# Fitting a nanobody to a Cereibacter chemotaxis protein

The surface covered by this nanobody was largely helical and bordered by loops, with charged side chains lying among small hydrophobic ones. It belongs to the target, a chemotaxis protein from Cereibacter, or possibly one domain of that protein.

Target sequence: MSGPQTTPLRVVLERLAVQLDRLAAMSGEIEEAVGHDIAAAGGRLGGGEILQSLDDLVQSLAGLTAYVGRLGQDMGMEPMVNIHDAVAAVRQRSLATALAGQECERVESGSADFF

Starting nanobody: QVQLQESGGGLVQAGGSLRLSCAVSGSGFDIIEMDWYRQAPGKQRELVASLLIGDVTKYADSVKGRFTITRDNAKNTVYLQMNSLKPEDTAVYYCHAKGIPEYGDDEYYHYWGQGTQVTVSS

Predicted structure:
């Protein structure tokens, strides 16, 4: 019935993909905001390299999301893994809780997340 | 709980186009897959298109190249763009979501919309 901290690897990968997708969306919002600031300053901030780095970050996160999501989808067997030590290595508490599928402190506004 | 609301169905002539929408609301679940299914009278329900996490898409052979599944995260909405419609595309189209609870068990949960009718006349 209950096993200590064992989780199907498929679910582990799917939860990871959810977090990567959220990071990709967040980084895209940052890229857009920085792009507006540079345009508003008429290009005087010299942000071309920063925008290139942000674009690379956004695309890398999107690629990792697709890669991890595909791994979970293509899994033929459903091995169980102990995630205790992996979750403990994650310093950001909210991220650790999300990766573990554990209840975190209440979210002020809740809606079903799109990936 | 997750709720799905389809819209955009209707009557269209063969060769025409239609865009279905599926609005997603509710909380407590991470949605990992969104699908469109259809069911024609006297036939079994069939998968038409899937949008998996990471924007990985899959399509039934009968609709490849004509249908496109997309999402708009800002609107919490999934779309099915249907081009080059044929009379055999006539069916009730259902939006389906597969989710994992944000916390609790590791089970998949399945949510369905009410369906929207698409009728393609020759």
């Amino acid at each position: 019935m209950s096993g200590p901290q064992t989780t199907p690897l498929r679910v582990v990968l799917e939860r990871l993909a959810v977090q990567l997708d959220r990071l990709a969306a967040m980084s895209g919002e940052i890229e857009e905001a920085v792009g507006h600031d540079i345009a508003a300053a008429g290009g005087r901030l010299g942000g071309g390299e920063i925008l290139q780095s942000l674009d690379d970050l956004v695309q890398s996160l999107a690629g990792l999301t697709a890669y991890v999501g595909r791994l979970g989808q293509d899994m033929g067997m459903e091995p169980m893994v102990n995630i205790h030590d992996a979750v403990a290595a994650v310093r950001q508490r909210s991220l650790a809780t999300a990766l573990a599928g554990q209840e975190c402190e209440r979210v002020e506004s809740g809606s079903a997340d799109f990936f | 709980q997750v709720q799905l609301q389809e819209s955009g169905g209707g009557l269209v002539q063969a060769g025409g186009s239609l865009r279905l929408s599926c609005a997603v609301s509710g909380s407590g679940f991470d949605i990992i897959e969104m699908d469109w299914y259809r069911q024609a009278p006297g036939k079994q329900r069939e998968l038409v298109a899937s949008l998996l996490i990471g924007d990985v898409t899959k399509y039934a052979d009968s609709v490849k190249g004509r249908f496109t599944i997309t999402r708009d995260n800002a609107k919490n909405t999934v779309y099915l763009q249907m081009n080059s419609l044929k009379p055999e595309d006539t069916a009730v189209y259902y939006c389906h979501a597969k989710g994992i609870p944000e916390y609790g068990d590791d089970e998949y949960y399945h949510y369905w919309g009410q369906g929207t009718q698409v009728t393609v006349s020759s």

All structures and binding effects here were computed by a structure prediction model, so they are presumably reasonable guesses, but none was measured. Residues are numbered sequentially along each chain, not by an antibody scheme. Each design was made from, and compared with, the best one so far, called the parent.

## Design 1

The binder was altered by V56N+D106N. Its predicted grip on the target was thereby greatly tightened, and this design became the parent.

In CDR2, Val56 had only grazed target Ala66 and Arg70, whereas Asn56 packed on Arg70 and hydrogen-bonded to Gln73. An amide probably suited these polar neighbours better. In CDR3, Asn106 replaced the aspartate's salt bridge to target Arg15 with a hydrogen bond, staying against Val11 but leaving Pro8. The pose shifted, and the backbones of binder Ile53 and Asp105 gained hydrogen bonds to target Gln73 and Arg15, respectively.

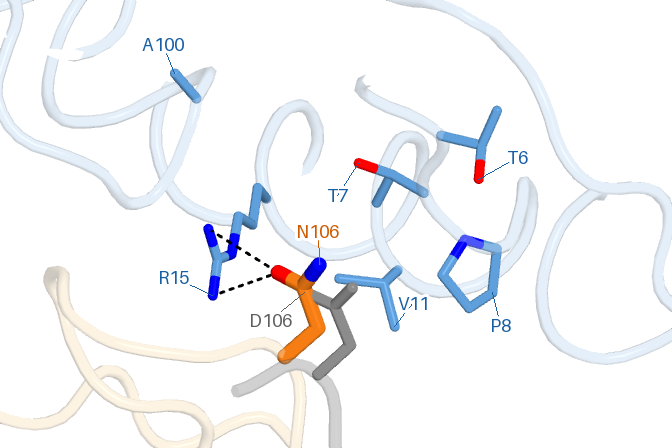
D106N near target Pro8, Val11 and Arg15, with the old side chain gray, the new one orange and target residues blue. Each close-up shows one of several predicted models, with close polar atoms joined by dashes; some don't hold up in repeat predictions, and the text doesn't count them.

## Design 2

Carrying L52I+D55K, the binder was predicted to bind worse than the parent, which was kept.

Leu52 had rested on target Gln73, but Ile52, which branches closer to the backbone, found no steady partner. Lys55 lay against target Gly69, where the aspartate had brushed Arg70. New CDR2 hydrogen bonds to Arg70 apparently did not repay binder Ile53's lost contacts with target Val18 and Gln73.

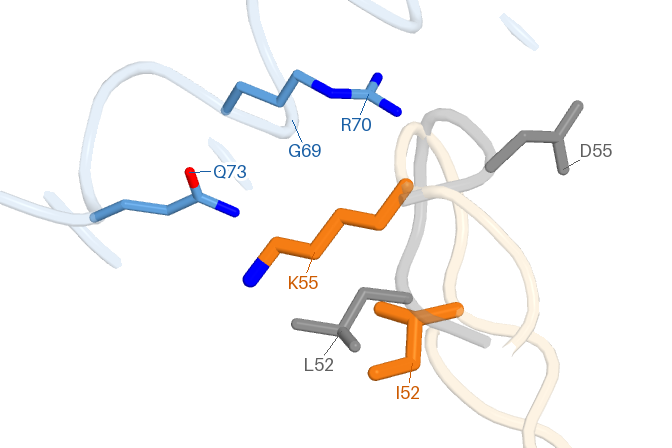
D55K and L52I beside target Gly69, Arg70 and Gln73.

## Design 3

L52M+D105T was tried; binding dropped, per the model, and the parent stayed.

Met52 packed on target Gln73 just as leucine had. Thr105, however, lost the backbone hydrogen bond to target Arg15, and in the shifted pose binder Ile53 lost its bond to Gln73. Those losses may explain the drop.

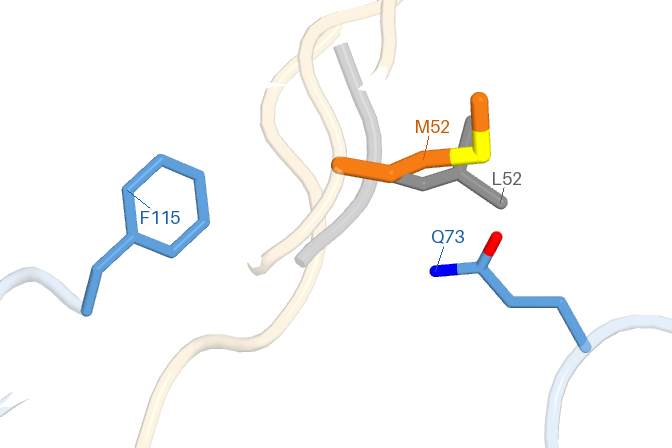
L52M with target Gln73 and Phe115.

## Design 4

With the parent as the baseline, I53M+N106E lowered predicted affinity sharply and was discarded.

The model could not place this binder with confidence. Ile53 had packed against target Ala17, Val18 and Asp21, and Asn106 against Val11 and Arg15. Longer side chains may have fitted poorly at either site.

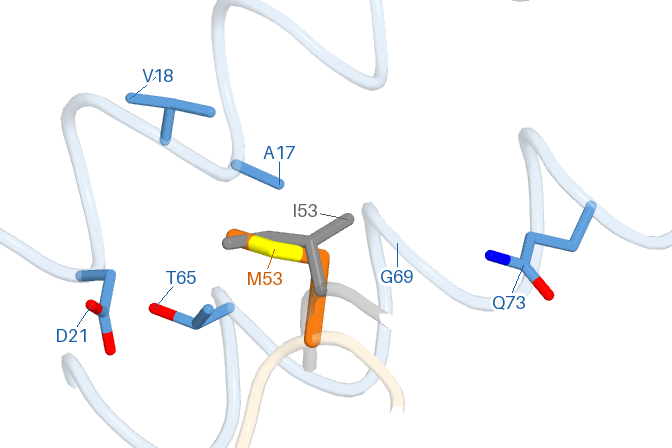
I53M near target Ala17, Val18 and Asp21.

## Design 5

The binder was altered by D30E+N56V+D105S. Its modelled grip was thereby much loosened, and the mutations were dropped.

In CDR1, Glu30 preserved the aspartate's packing on target Val18 and salt bridge to Arg22, while Ser105 kept the backbone bond to Arg15. Val56 could not hydrogen-bond to target Gln73 and hardly reached Arg70, and binder Ile53 also lost its bond to Gln73. The reversion at 56 was therefore the likeliest cause.

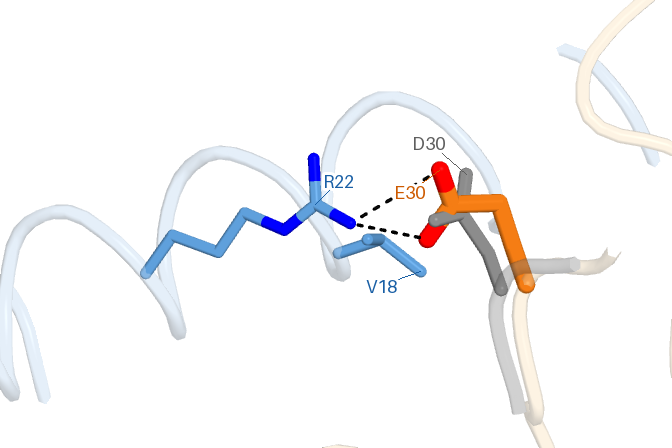
D30E beside target Val18 and Arg22.

## Design 6

Carrying I53V+I100T+D105L, the binder was expected to bind far worse than the parent, which remained.

No reliable pose emerged. The mutations shortened the side chain against target Ala17 and Val18, made position 100 more polar near Val11, and removed an acid near Arg15. Their effects could not be separated.

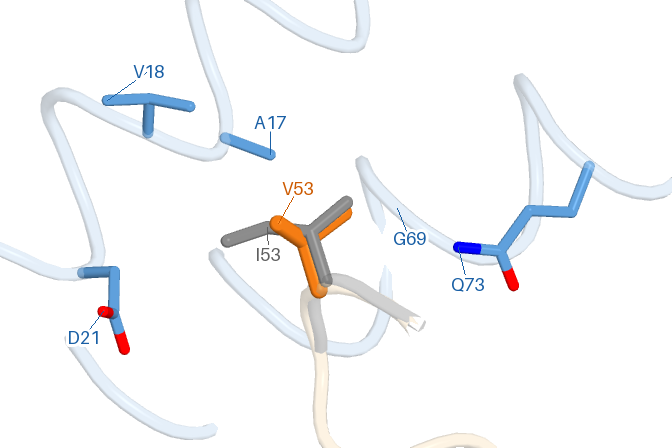
I53V laid onto the parent's pose, near target Ala17, Val18 and Asp21.

## Design 7

N56D+N106T was tried; binding held about steady, per the model, so the parent was retained.

Asp56 formed a salt bridge with target Arg70 but gave up Gln73. Thr106 packed on target Pro8 and Val11 without bonding to Arg15. The pose moved, and backbone bonds to target Gln73, Arg15 and Gly101 disappeared. The new charge pair and packing may have offset these losses.

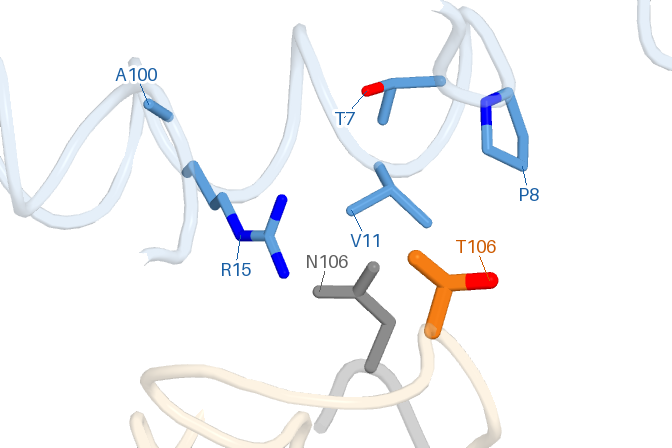
N106T among target Pro8, Val11 and Arg15.

## Design 8

Against the parent, D105E+Y108F lowered predicted affinity and was not carried forward.

Glu105 kept the backbone bond to target Arg15. In CDR3, Phe108 packed on target Arg10, Val11 and Glu14, but lacked the hydroxyl for tyrosine's hydrogen bond to Glu14. The shifted pose also broke CDR2's bonds to target Gln73 and brought binder Lys98 near the like-charged Arg10. Extra packing seemed a poor exchange for these polar contacts.

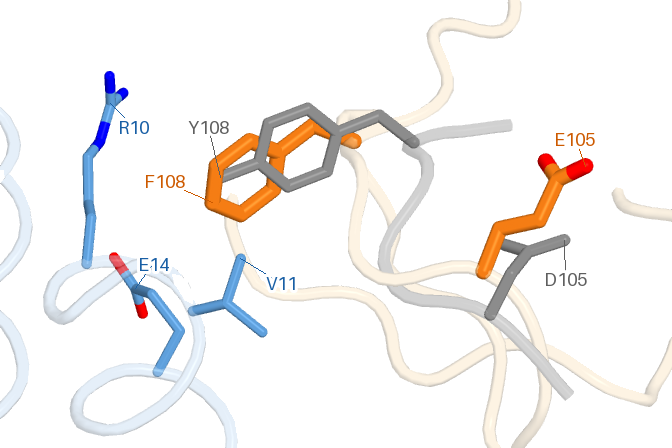
Y108F and D105E with target Arg10, Val11 and Glu14.

## Design 9

The binder was altered by E102D+D105L+Y108W. Its computed grip was thereby greatly loosened, leaving the parent in place.

Trp108 still hydrogen-bonded to target Glu14 and also packed on Arg10. The shorter Asp102 lost the salt bridge to target Arg22, and Leu105 lost the backbone bond to Arg15. As the pose shifted, bonds to target Gln73 and Gly101 went too, suggesting damage across both CDR2 and CDR3.

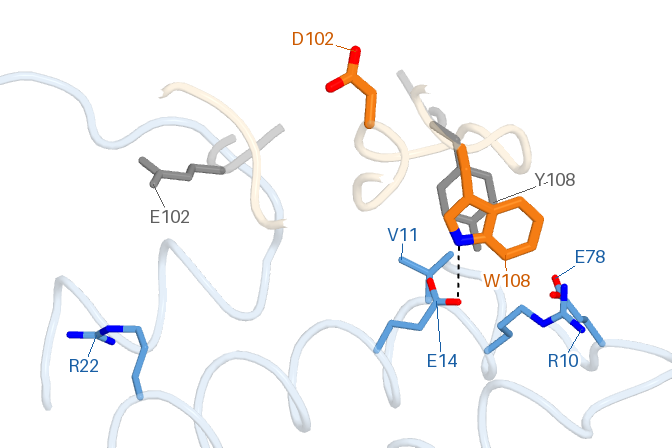
Y108W and E102D with target Arg10, Glu14 and Arg22.

## Design 10

Carrying D30T+E102S+Y103F, the binder was predicted to bind much worse than the parent and was set aside.

Binder Asp30 and Glu102 had both paired with target Arg22, and their neutral replacements could not. Thr30 still packed on target Val18. Phe103 made a backbone bond with target Gly101 and touched Gln102, but left Glu103. Losing both acids plausibly mattered, though the pose also moved.

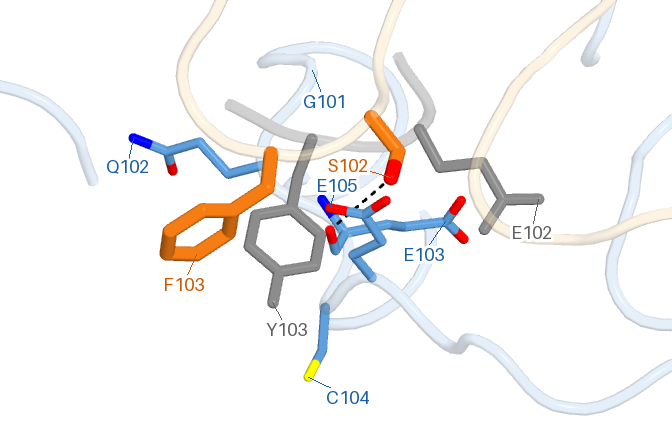
Y103F and E102S near target Gly101, Gln102 and Glu103, with the old binder laid onto the new pose.

## Design 11

I53F+I100D was tried; binding fell steeply, per the model, and the parent stood.

The predicted placement was too uncertain to give contacts. A phenyl ring may have crowded the site at target Ala17 and Val18, while Asp100 would have put a negative charge near target Val11 and the acidic Glu14.

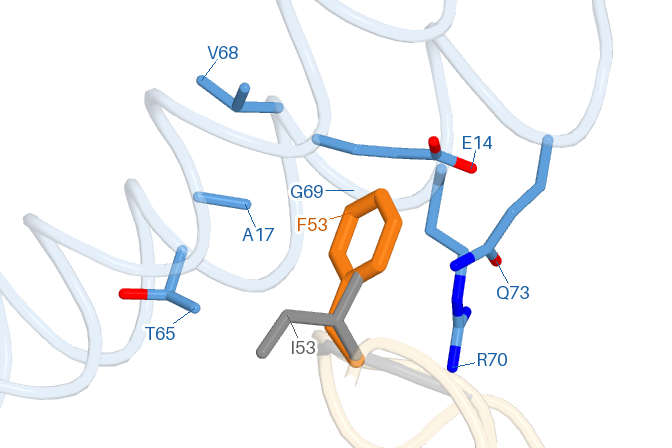
I53F laid onto the parent's pose, near target Ala17, Thr65 and Gly69.

## Design 12

Relative to the parent, E102F+N106S lowered expected affinity, and neither mutation was kept.

Phe102 surrendered the salt bridge to target Arg22 and only skimmed Gly101. Ser106 packed on target Pro8 and Val11 but lost the bond to Arg15. The pose shifted and CDR2's bonds to target Gln73 broke, so little seemed to replace what was lost.

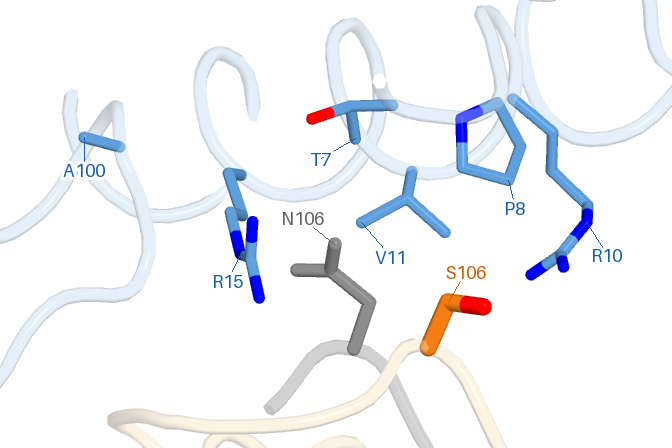
N106S beside target Pro8, Val11 and Arg15.

## Design 13

The binder was altered by L52Y+Y103D+H110D. Its predicted grip was thereby tightened, making this the new parent.

Leu52 had touched only target Gln73. Tyr52 packed on Glu14, Gly69 and Gln73 and hydrogen-bonded to Glu14 and the Gln73 backbone, linking two helical stretches of the target. Asp103 touched the target's Gly101 loop only lightly, having lost tyrosine's packing, and position 110 had no steady contact before or after. Tyr52 was thus the probable source of the gain, although it was not tested alone.

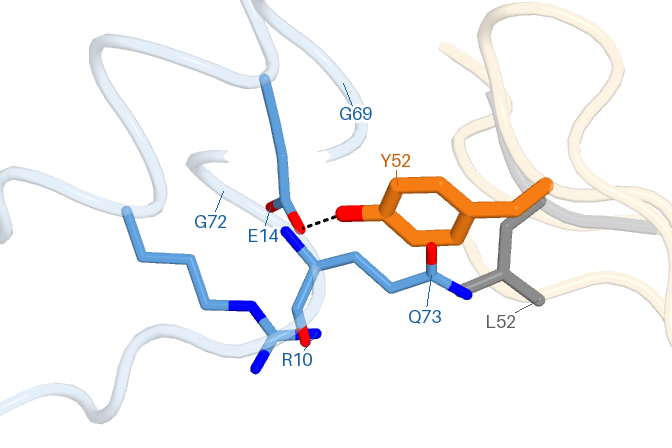
L52Y among target Glu14, Gly69 and Gln73.

## Design 14

Carrying D30E+I53D+N56Y, the binder was modelled as binding far worse than the parent and was rejected.

The model settled on no dependable pose. Asp53 would have placed a charge against target Ala17 and Val18, close to the acidic Asp21. Tyr56 removed the amide that now bonded to both target Arg70 and Gln73. Glu30 was chemically the mildest change.

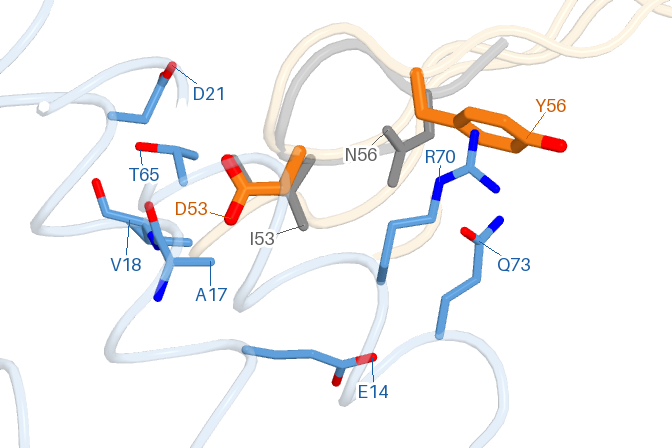
I53D and N56Y laid onto the parent's pose, near target Val18, Asp21, Arg70 and Gln73.

## Design 15

M34V+I53V+E102Y was tried; binding rose, per the model, and this design became the parent.

Tyr102 exchanged the salt bridge to target Arg22 for packing along Gly101, Gln102 and Glu103, and binder Asp103 gained a backbone bond with Gly101. Binder Asp30 switched from target Arg22 to Arg15, on which binder Ile100 now packed. Val53 kept target Ala17 and Val18 but left Asp21, and position 34 stayed out of contact.

A closer fit to the target loop probably helped, although phenylalanine at 102 had not achieved it in an earlier background. Valine at 53 was tolerated here, which cast suspicion on its companions in design 6.

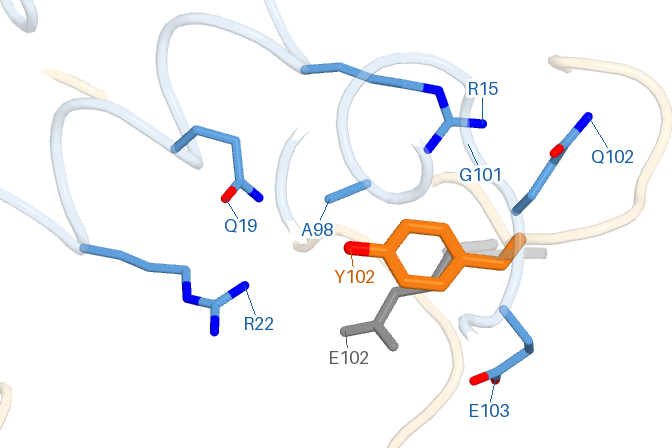
E102Y beside target Gly101, Gln102 and Glu103.

## Design 16

With the parent as the baseline, G54A+D103G+Y108M lowered computed affinity greatly and was discarded.

Ala54 packed on target Thr65 and Ala66, which glycine had merely approached. Gly103 kept the backbone bond with target Gly101 but lost the contacts with Gln102 and Glu103. Met108 lost tyrosine's hydrogen bonds to target Arg10 and Glu14 and its packing on Met77. The CDR3 losses offered the simplest explanation.

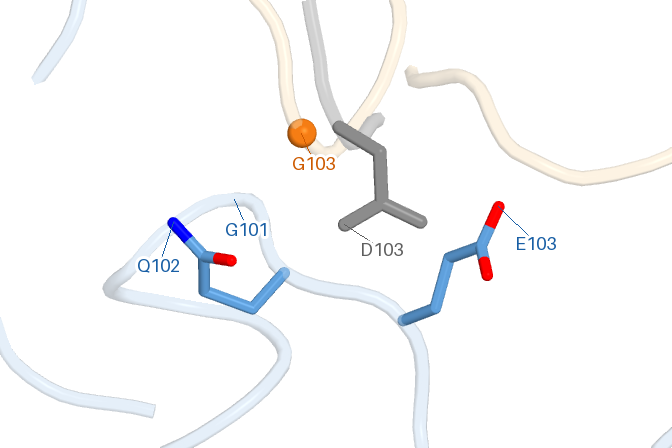
D103G next to target Gly101, Gln102 and Glu103.

## Design 17

The binder was altered by N56D+Y108A. Its expected grip was thereby much loosened, and the parent was kept.

No trustworthy pose was found. Asp56 had been tolerated in design 7, on an earlier parent, so the stronger suspect was Ala108, which removed both the ring and the hydroxyl facing target Arg10, Glu14 and Met77.

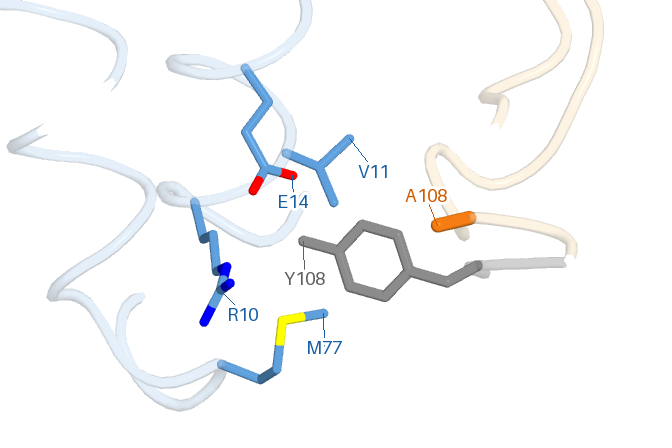
Y108A laid onto the parent's pose, near target Arg10, Glu14 and Met77.

## Design 18

Carrying G54I+N56Y, the binder was predicted to bind far worse than the parent, which stayed.

Ile54 packed on target Thr65, Ala66 and Gly69. Tyr56 lay on target Gln73 but made neither of asparagine's hydrogen bonds. Binder Tyr52 lost its bond to the Gln73 backbone and Val53 left target Ala17, suggesting that the added bulk had unseated CDR2.

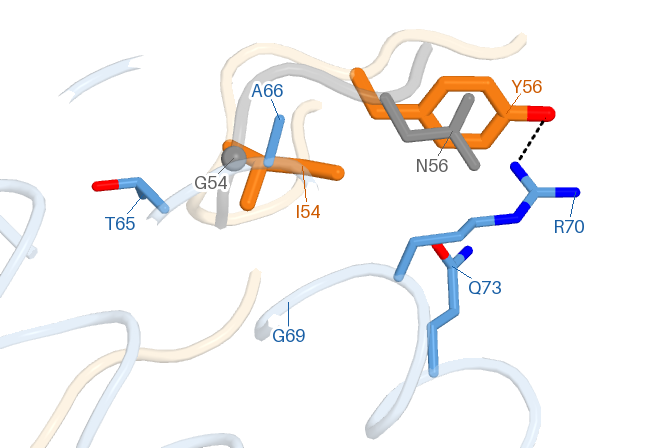
G54I and N56Y with target Thr65, Ala66, Arg70 and Gln73.

## Design 19

I31L+G54S+N106H was tried; binding dropped heavily, per the model, and the mutations were not kept.

The binder could not be placed reliably. Ile31 had been only a light contact for target Val18. Ser54 added a side chain near target Thr65, and His106 replaced the amide between Val11 and Arg15, but nothing identified which change was responsible.

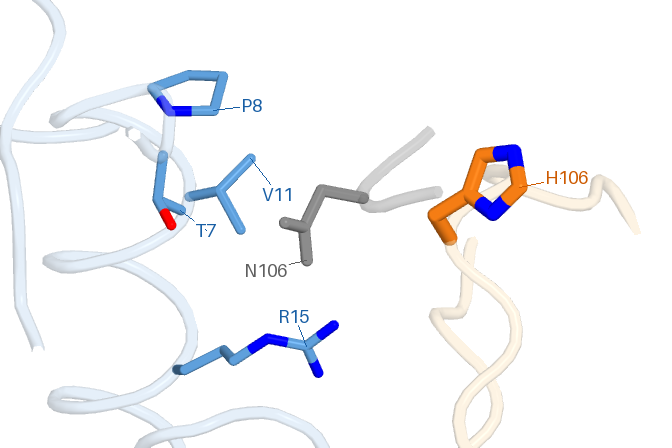
N106H laid onto the parent's pose, near target Val11 and Arg15.

## What the predictions favor

Design 15 was the best overall, carrying M34V+L52Y+I53V+V56N+E102Y+Y103D+D106N+H110D. It had a confidently modelled interface and was predicted to bind far better than the starting nanobody.

Final sequence: QVQLQESGGGLVQAGGSLRLSCAVSGSGFDIIEVDWYRQAPGKQRELVASLYVGDNTKYADSVKGRFTITRDNAKNTVYLQMNSLKPEDTAVYYCHAKGIPYDGDNEYYDYWGQGTQVTVSS

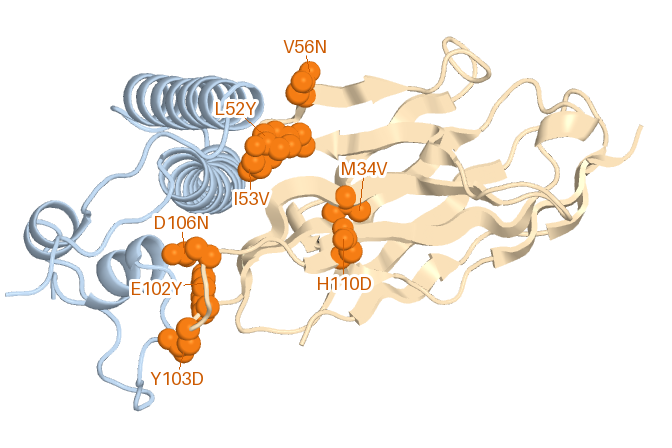
The whole final complex, with the target pale blue, the binder pale orange and the side chains that differ from the start as orange spheres.

Because mutations came in groups, each preference is an inference. The predictions favored tyrosines at binder positions 52 and 108, where they could both pack and hydrogen-bond around target Glu14, with Tyr52 also reaching Gln73 and Tyr108 reaching Arg10. They favored a small polar side chain at 56, best of all asparagine, for target Arg70 and Gln73, and asparagine at 106 for Val11 and Arg15.

Branched aliphatic residues suited the hydrophobic spots: valine or isoleucine at 53 against target Ala17 and Val18, and isoleucine at 100 against Val11. Binder Tyr102 and Asp103 held the target loop from Gly101 to Glu103, while binder Asp30 and framework Arg71 paired with target Arg15 and Asp21.

The predictions argued against long, aromatic or charged residues at 53, polar ones at 100, and valine or tyrosine at 56. Every design that replaced binder Gly54, Asp105 or Tyr108 also fared worse. Above all, they favored avoiding extra packing that came at the cost of the hydrogen bonds to target Glu14 and Gln73.